# Substitutions in a minibinder against bacterial thioredoxin

The target is bacterial thioredoxin.

Target sequence: MELAQKFGVSSVPQQVINEDPDSATIGRQPEEGFVDQVLAYGASNAEGVLAAAREREAEKTRLVDAPTAPLTITDANFDEAVNKYPFLVVDCWAEWCGPCRMVGPIVEALAAEQAGTMVFGKLDTEANQRIPMEYQIRSIPTLLVFKDGDLVERIVGAMPKEALLAKLQTLL

Starting minibinder: GPPIRIFIAEIPARDAAREIAIFERLADEYLPRLPGVLPYIAQEGPFLKIRYKGPSEDLFNEIVRRFRELIAQ

Co-folded model of the target and the binder:
């Protein structure tokens, strides 16, 4: 009974409790000027914690000139990132993906070691739908390699750090 | 809108590179029926994990069934 064994085919449905989650989400979205509120002088410890969290999130998506750590790439900033950095590697990942957890530390290390030569970013495929669809990402982890704004390579699956670096160096 | 659910299939990998390529081609056939909701495959050790976050259990089951048939060839 392969389906009864630990490694067979299974289906694990998860139901949405709220019939209209988009309506609930809209009601909880930050108003225009949310960043201004975060940068405003905080009044309480609870508000200060919220403000710090909001500032950390904005900082995570900022496209700095000389990154030394992986950028957070989203559907919103993808086109800007591809055009801003001469050599950009985008790690398409998801939290449920076991081997993506092996690639993450590798990308972190290379981003620091290759600063000035290669820029790295991470795109969460659970939170971003446009770019995975546009680039036909169906397996993860997948690294998209851009040179001067053009996609020059797709690297499917995990590989050791030294092998990845060697492959990326051939594309410079 | 329709409820979004998570469906997972775990399939023993025999030739993961070949089998992932098969999944990628199969998923491309379903693009017209997948309006912004993508199924994904990842290799996790000796297994392939297929995950679909979307409204259709029938679509997921169809994709998994066809995938199993294709990799068996």
């Amino acid at each position: 009974m392969e389906l009864a064994q630990k490694f067979g085919v299974s289906s694990v449905p998860q139901q949405v409790i709220n019939e209209d989650p988009d309506s609930a989400t809209i009601g909880r979205q930050p108003e225009e000027g949310f960043v201004d509120q975060v940068l405003a002088y905080g009044a309480s410890n609870a508000e200060g914690v919220l403000a710090a969290a909001r500032e950390r999130e904005a900082e995570k998506t900022r496209l700095v000139d000389a990154p030394t750590a992986p950028l957070t790439i989203t559907d919103a900033n993808f086109d800007e990132a591809v055009n801003k950095y001469p050599f950009l590697v985008v790690d398409c990942w998801a939290e449920w993906c076991g081997p993506c957890r092996m690639v993450g530390p590798i990308v972190e290390a290379l981003a620091a070691e290759q600063a000035g030569t290669m820029v790295f970013g991470k795109l969460d495929t659970e939170a971003n739908q446009r770019i995975p669809m546009e680039y036909q990402i169906r397996s993860i982890p997948t690294l998209l390699v851009f040179k001067d704004g053009d996609l020059v390579e797709r690297i499917v699956g995990a590989m050791p750090k030294e092998a990845l670096l060697a492959k990326l160096q051939t594309l410079l | 809108g329709p409820p979004i659910r998570i469906f997972i299939a775990e399939i023993p990998a025999r030739d993961a590179a070949r089998e992932i390529a098969i999944f990628e081609r199969l998923a491309d056939e379903y693009l017209p029926r997948l309006p912004g909701v993508l199924p994904y495959i990842a290799q996790e050790g000796p297994f392939l994990k297929i995950r679909y976050k979307g409204p259709s259990e029938d679509l997921f089951n169809e994709i998994v069934r066809r995938f199993r048939e294709l990799i068996a060839q």

All structures and binding outcomes described here are computational predictions, and none has been tested by experiment.

## Helix 2 and the binder's sheet

The first mutant, Phe60Tyr, adds a hydroxyl to a ring in the binder's helix 2 that has no persistent contact with the target. Computed binding is essentially unchanged, and the starting design remains the baseline. Although the binder settles a little differently, the tyrosine also stays out of the interface. Retaining the aromatic ring probably preserves whatever role this position has within the binder.

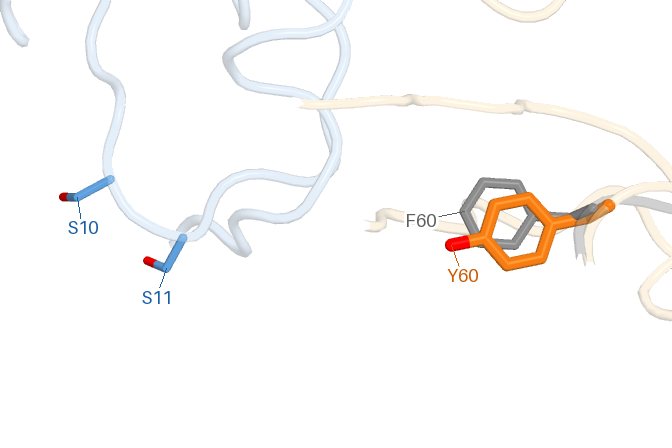
Phe60Tyr with target Ser10 and Ser11, showing the old side chain in gray, the new one in orange and target residues in blue. Throughout, dashed lines are the polar contacts of just the one model drawn; the text follows the consensus of the predictions, so the two can differ.

Arg51Leu replaces a strand 3 arginine that lies against target Trp96 and forms a salt bridge with target Glu126. Computed binding goes down sharply, and the substitution is discarded. The mutant cannot be docked reliably, so its contacts are unknown. Arginine offers both a long, flat-ended side chain to lay against an indole and a positive charge to pair with a carboxylate. Leucine is shorter and uncharged, which likely accounts for the loss.

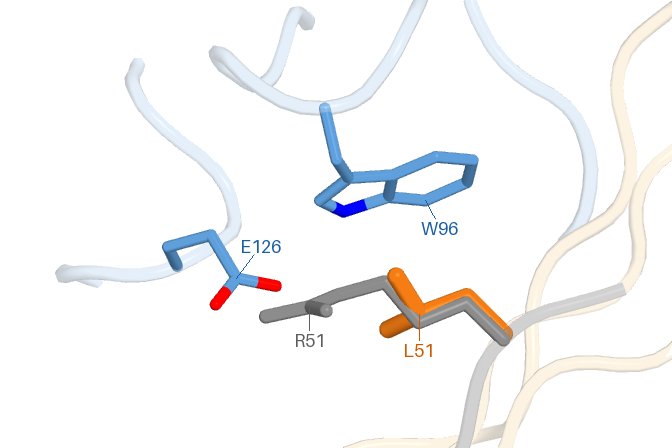
Arg51Leu laid onto the earlier design's pose, with target Trp96 and Glu126.

In Ile6Thr/Pro39Val, the strand 1 isoleucine has no regular partner on the target, while the strand 2 proline only grazes target Arg138. The mutant comes out level in the prediction and is not retained. Thr6 stays clear of the target, and Val39 brushes target Ile137 and Arg138. As the binder repositions, its Glu24, Leu38 and Tyr40 come to rest against target Ser139, Gln129 and Pro132, respectively. Additional contacts evidently need not mean better predicted binding.

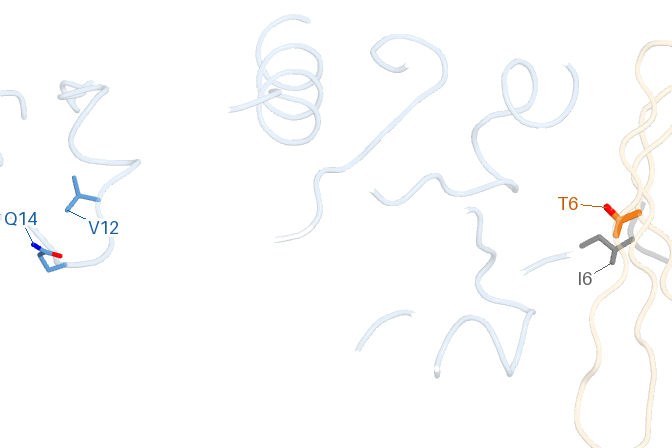
Ile6Thr with target Val12 and Gln14.

## Helix 1, strand 2 and their surroundings

Gly1Lys/Leu31Phe/Glu44Gln/Phe47Leu involves both ends of the interface. Leu31, in helix 1, rests against target Met133 and Arg138, and Glu44, in strand 2, against target Pro99. Gly1 and Phe47 make no lasting contact. This mutant is a poorer predicted binder, and the baseline stands. Its placement on the target is uncertain. A bulky ring at position 31 might crowd Arg138, but the loss cannot be assigned to any one substitution.

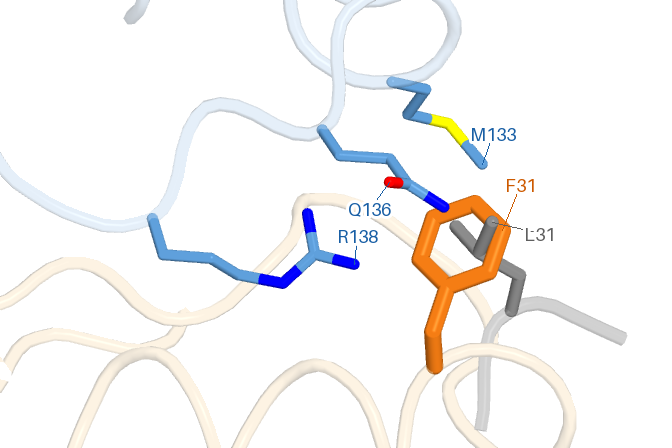
Leu31Phe with target Met133, Gln136 and Arg138.

Ile41Phe alters a strand 2 residue whose backbone hydrogen-bonds to the backbone of target Arg138 and Ile140, and which also lies against target Ser139. The mutant underperforms in silico and is set aside. No dependable model of the complex emerges. Phenylalanine has the same backbone groups, so any effect on the pairing would be indirect: the larger ring may not fit where the chains approach so closely, or the strand may miss the support of a β-branched residue.

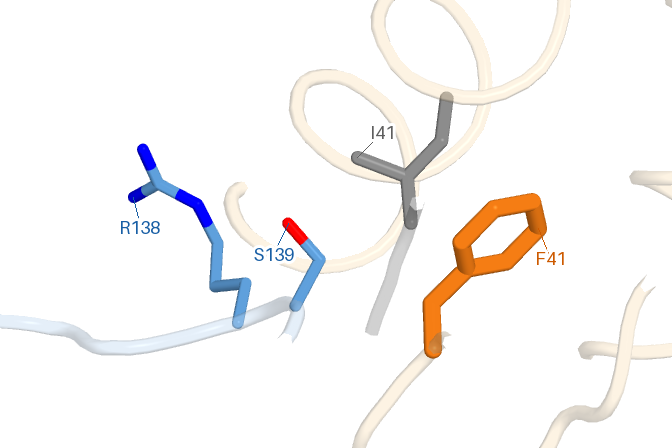
Ile41Phe with target Arg138 and Ser139.

The substitutions in Ile4Val/Glu10Trp/Leu34Phe/Arg68Ile fall in the N-terminal loop, strand 1, helix 1 and helix 2, all at positions without sustained target contact. The mutant comes out behind in the prediction, and none is kept. Its bound orientation is unresolved, and the original contacts offer no explanation. Exchanging charged residues for hydrophobic ones, or enlarging residue 34, could disturb the binder's own structure.

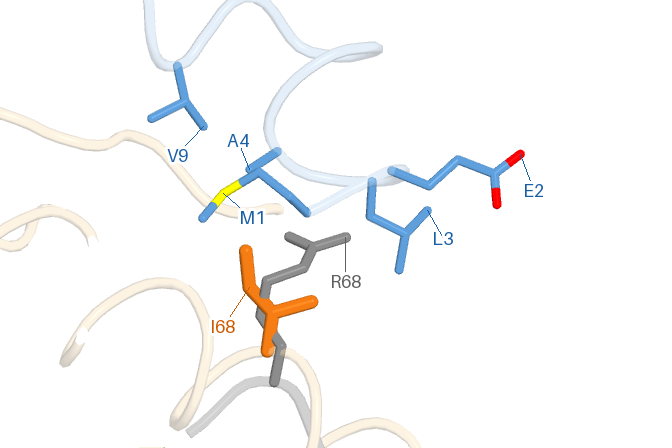
Arg68Ile with target Met1, Glu2, Leu3, Ala4 and Val9.

Leu38Gln puts a polar amide in place of a strand 2 leucine that sits against target Pro132 and Met133. Computed binding goes up, and the mutant becomes the baseline. In a somewhat altered arrangement, Gln38 hydrogen-bonds to the backbone of target Ile137 and to target Arg138, and also lies along that arginine. The likely reason is that this stretch of target loop exposes polar groups that an amide can satisfy and a leucine cannot. Here that appears to be worth more than the hydrophobic contact given up.

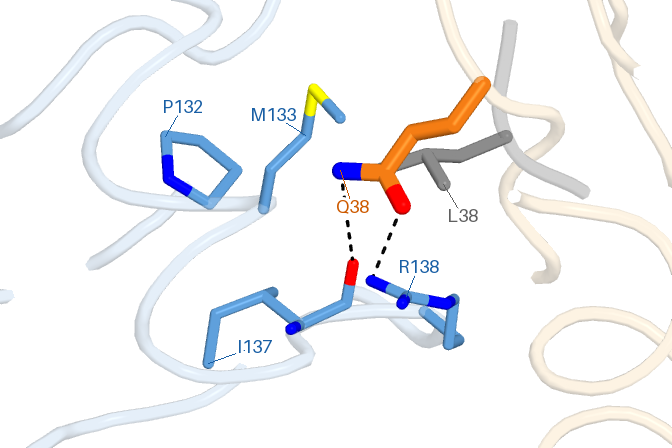
Leu38Gln with target Pro132, Met133, Ile137 and Arg138.

Leu31Met/Tyr40Asn/Lys49Glu/Arg51Lys reaches into the middle of the interface. Tyr40, in strand 2, nestles among target Trp96, Thr125, Ile137, Arg138 and Ile140. Lys49 and Arg51 both lean on target Trp96, with Arg51 also paired to target Glu126, while Leu31 now only skims target Met133 and Arg138. The mutant is a much poorer predicted binder and is dropped. It has no reliable bound structure. Asparagine is probably too small to fill the space left by the tyrosine, lysine lacks the flat end of arginine, and a glutamate at position 49 adds negative charge on the side facing Glu126. Their separate contributions are unknown.

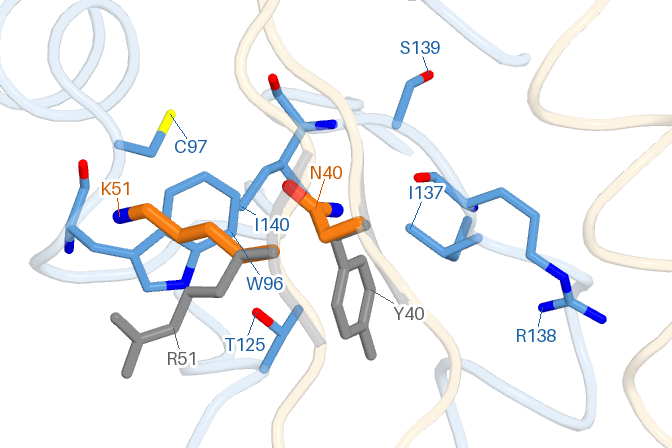
Tyr40Asn and Arg51Lys laid onto the earlier design's pose, with target residues including Trp96, Thr125, Ile137, Arg138 and Ile140.

Phe7Leu/Phe23Ile exchanges aromatic rings for aliphatic side chains. In the baseline, Phe7 of strand 1 touches target Val16, and Phe23 of helix 1 makes marginal contact with target Arg138. Computed binding holds steady, so the baseline is unchanged. Neither new residue engages the target consistently, and with a shift of the binder, Arg138 loses contact with binder Ala27 while gaining it with Ile41. Both rings seem dispensable in this setting.

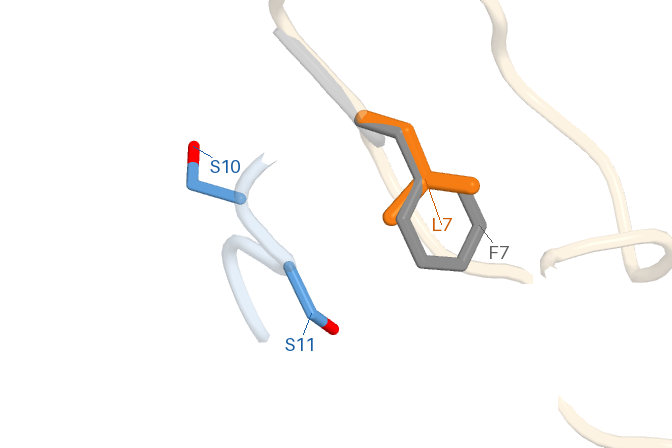
Phe7Leu, with the old binder laid onto the new pose, beside target Ser10 and Ser11.

## The Trp96–Pro99 surface and the binder's supporting structure

Glu44Asp/Phe60Asn shortens a glutamate that now hydrogen-bonds to the backbone of target Gly98 as well as lying against target Pro99. It also replaces the helix 2 phenylalanine, which is outside the interface. The mutant falls far behind in the prediction and is not adopted. Asp44 reaches Gly98 and Pro99 only weakly, Asn60 finds no target partner, and the binder moves so that its Val37 leaves target Gln129. Either the shorter acid or the missing ring could be responsible.

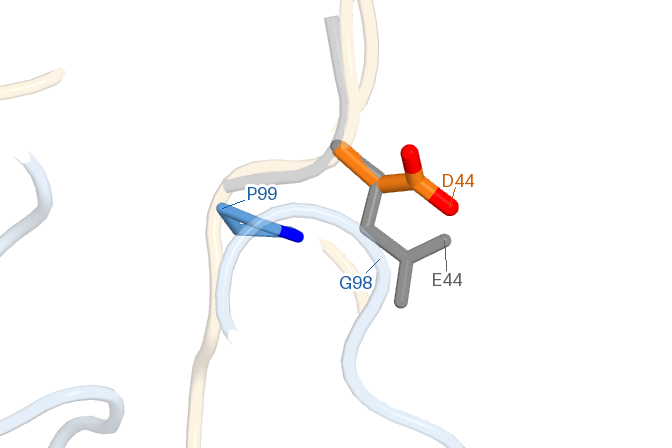
Glu44Asp, with the old binder laid onto the new pose, beside target Gly98 and Pro99.

The next mutant carries Glu44Asp alone, changing the same contact with target Gly98 and Pro99. It performs on a par with the baseline in silico, and Glu44 stays. The binder adjusts its position, and the aspartate still lies against Pro99 without the hydrogen bond to Gly98. That bond therefore seems to contribute little, and the preceding loss points to Phe60Asn, alone or in combination. Since tyrosine is tolerated at position 60, a large ring there plausibly supports the binder's fold.

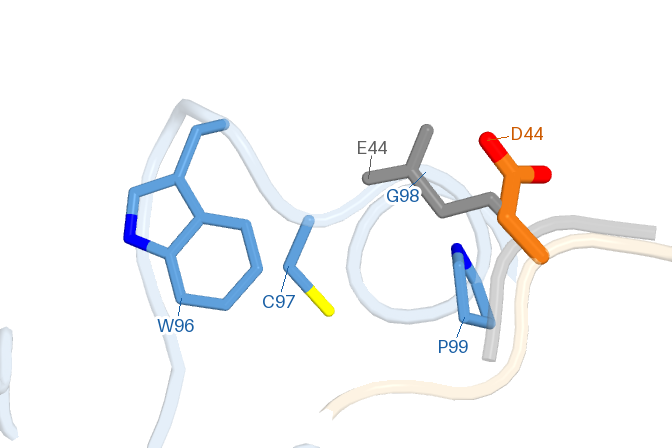
Glu44Asp with target Trp96, Cys97, Gly98 and Pro99.

Val64Leu enlarges another helix 2 residue that has no stable contact with the target. Computed binding goes down, and valine is retained. Leu64 remains outside the interface, although the binder reorients and its Lys49 gains a hydrogen bond to the backbone of target Trp96. These contacts do not explain the decline. The larger side chain may alter how the helix sits against the rest of the binder.

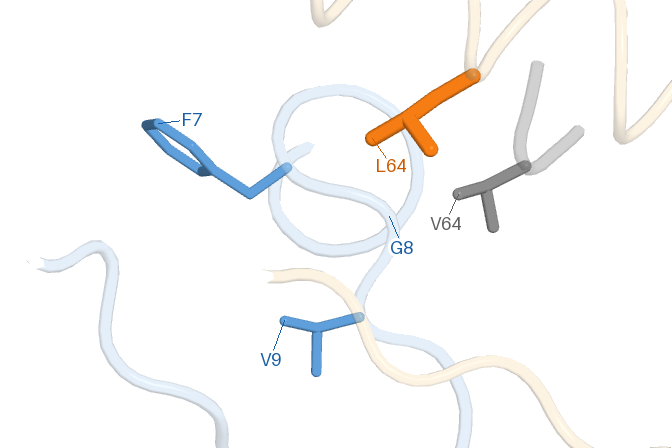
Val64Leu with target Phe7, Gly8 and Val9.

Ala42Trp introduces a large indole into strand 2, where the alanine methyl meets target Trp96 and Ile140. The mutant outperforms the baseline in silico and replaces it. Trp42 spreads across target Trp96, Cys97 and Pro99, and binder Lys53 gains a salt bridge with target Glu126. Meanwhile, Glu44 loses its hydrogen bond to target Gly98, and Lys49 leaves Trp96. The indole probably covers a largely nonpolar surface that alanine leaves exposed, more than compensating for these losses.

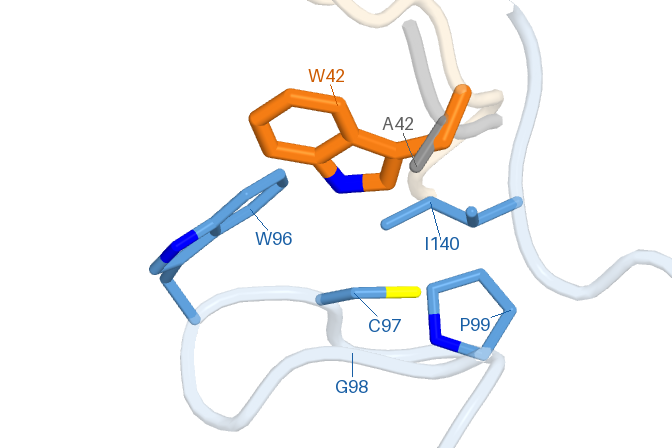
Ala42Trp with target Trp96, Cys97, Gly98, Pro99 and Ile140.

Ile6Thr/Gln43His revisits the strand 1 isoleucine, still without a target partner, together with a strand 2 glutamine that lightly touches target Pro99. This mutant is a better predicted binder, and both substitutions enter the baseline. The binder's placement changes, but Thr6 remains away from the target and His43 only brushes Pro99, so direct contacts do not account for the gain. Ile6Thr brought no advantage in its earlier pairing, but that was a different background, and neither substitution can be credited alone.

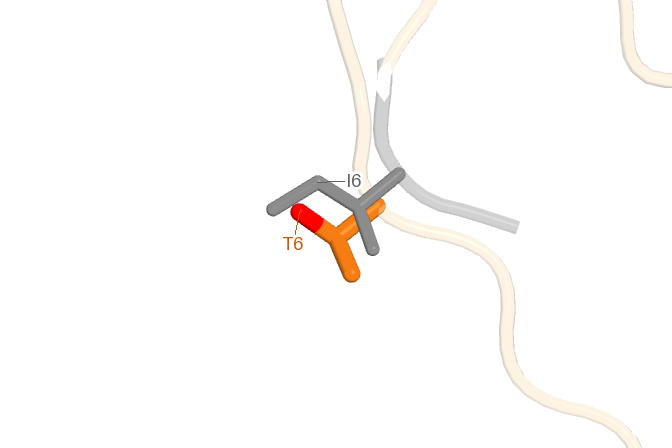
Ile6Thr, with no target residue close enough to be drawn.

## Around target Arg138 and Glu126

Asp28Arg/Gln38Tyr/Glu44His/Arg51Gln changes much of the polar interface. Asp28, in helix 1, forms a salt bridge with target Arg138, and Gln38 hydrogen-bonds to that arginine and to the backbone of target Ile137. Glu44 lies against target Pro99, and Arg51 contacts target Trp96 and Glu126. Computed binding goes down steeply, leaving the baseline in place. The prediction does not settle on a trustworthy complex. Arg28 would bring like charges together, and Gln51 cannot form a salt bridge with Glu126. The latter agrees with the result for Arg51Leu, though the individual effects are not separable here.

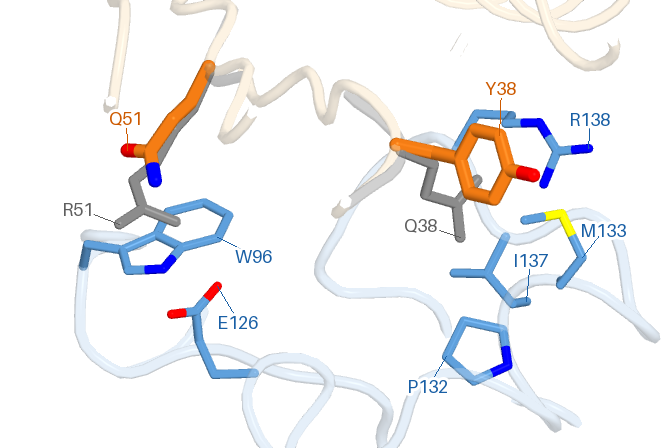
Gln38Tyr and Arg51Gln laid onto the earlier design's pose, with target Trp96, Glu126, Pro132, Met133, Ile137 and Arg138.

In Phe7Arg/Leu31Asp/Pro35Lys/Pro39Leu, the original Leu31 rests against target Arg138 and Pro39 grazes it. Phe7 and the loop residue Pro35 have no persistent target contact in this baseline. The mutant comes out ahead in the prediction, and the whole set is carried forward. Asp31 forms a salt bridge with Arg138 and a hydrogen bond to target Gln136. Lys35 skims target Met133, Leu39 skims target Ile137 and Arg138, and Arg7 stays out of contact. As the binder resettles, its Phe23 closes against Arg138, Val37 leaves target Gln129, and Gln38 loses its bond to the Ile137 backbone. Another carboxylate beside the target's arginine is the most apparent explanation, but Leu31Asp is not tested alone.

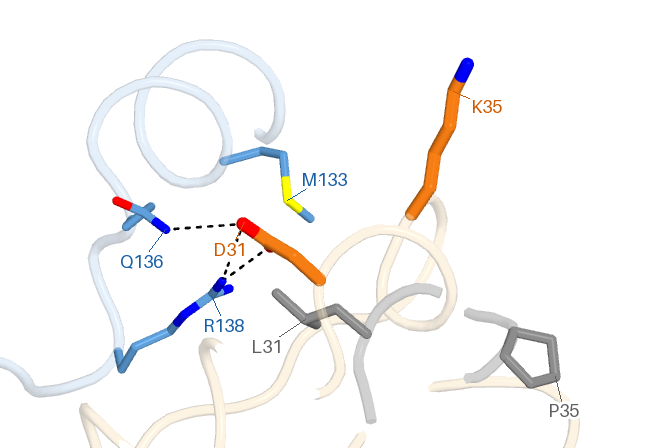
Leu31Asp and Pro35Lys with target Met133, Gln136 and Arg138.

Lys53Arg keeps the positive charge on a strand 3 residue that forms a salt bridge with target Glu126. Predicted binding is about the same, and the lysine is kept. Arg53 makes only glancing contact with Glu126. This salt bridge thus appears to matter little, perhaps because binder Arg51 already pairs with the same carboxylate.

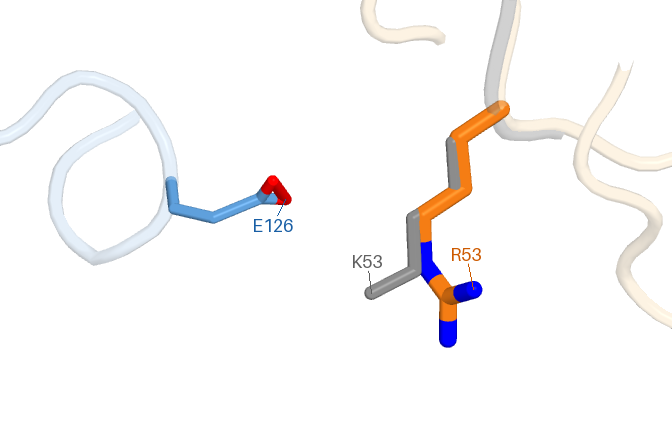
Lys53Arg with target Glu126.

Leu39Ile swaps isomers at a strand 2 position in light contact with target Ile137 and Arg138. The mutant underperforms in silico, so the baseline keeps leucine. Ile39 grazes the same residues, and the contacts leave the difference unexplained. Side-chain shape may matter, but a general penalty on β-branching is doubtful, since valine was tolerated here in an earlier mutant.

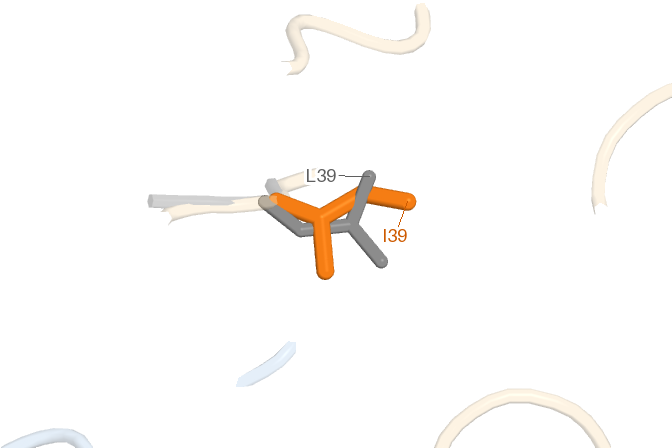
Leu39Ile, with no target residue close enough to be drawn.

## The resulting interface

The best design carries Ile6Thr/Phe7Arg/Leu31Asp/Pro35Lys/Leu38Gln/Pro39Leu/Ala42Trp/Gln43His. It is a far better predicted binder than the starting design, and its interface is modelled with confidence.

Final sequence: GPPIRTRIAEIPARDAAREIAIFERLADEYDPRLKGVQLYIWHEGPFLKIRYKGPSEDLFNEIVRRFRELIAQ

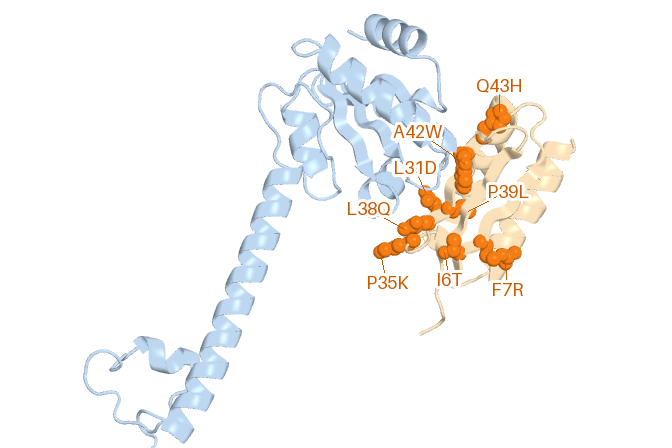
The final complex, with the target in pale blue, the binder in pale orange and side chains that differ from the start as orange spheres.

The predictions favor a binder whose strand 2 pairs with the target backbone at Arg138 and Ile140. Binder position 41 makes this pairing and suits isoleucine better than phenylalanine. Aromatic side chains are favored on either side: Tyr40 sits among target Trp96, Thr125, Ile137, Arg138 and Ile140, and Trp42 covers target Trp96, Cys97 and Pro99. Glu44 regains its hydrogen bond to target Gly98 in the final model, although aspartate served about as well when tried.

The target's charged residues call for complementary partners. Binder Asp28 and Asp31 both pair with target Arg138 and hydrogen-bond to target Gln136. Phe23, Glu24 and Ala27 also lie against that arginine, with Glu24 bonding to target Ser139. Glutamine is favored over leucine at position 38, though it is not among the principal contacts of the final model. Opposite target Trp96 and Glu126, the predictions favor arginine at position 51, with Lys53 as a less critical partner for the glutamate.

The clearest change to avoid is replacing Arg51 with leucine, and every combination that replaces this arginine also fares badly. Shrinking Tyr40 and reversing the charge of Asp28 look unfavorable, on the evidence of combined substitutions only. Away from the main contacts, the predictions favor leucine over isoleucine at position 39, valine over leucine at position 64 and, by inference, an aromatic ring at position 60.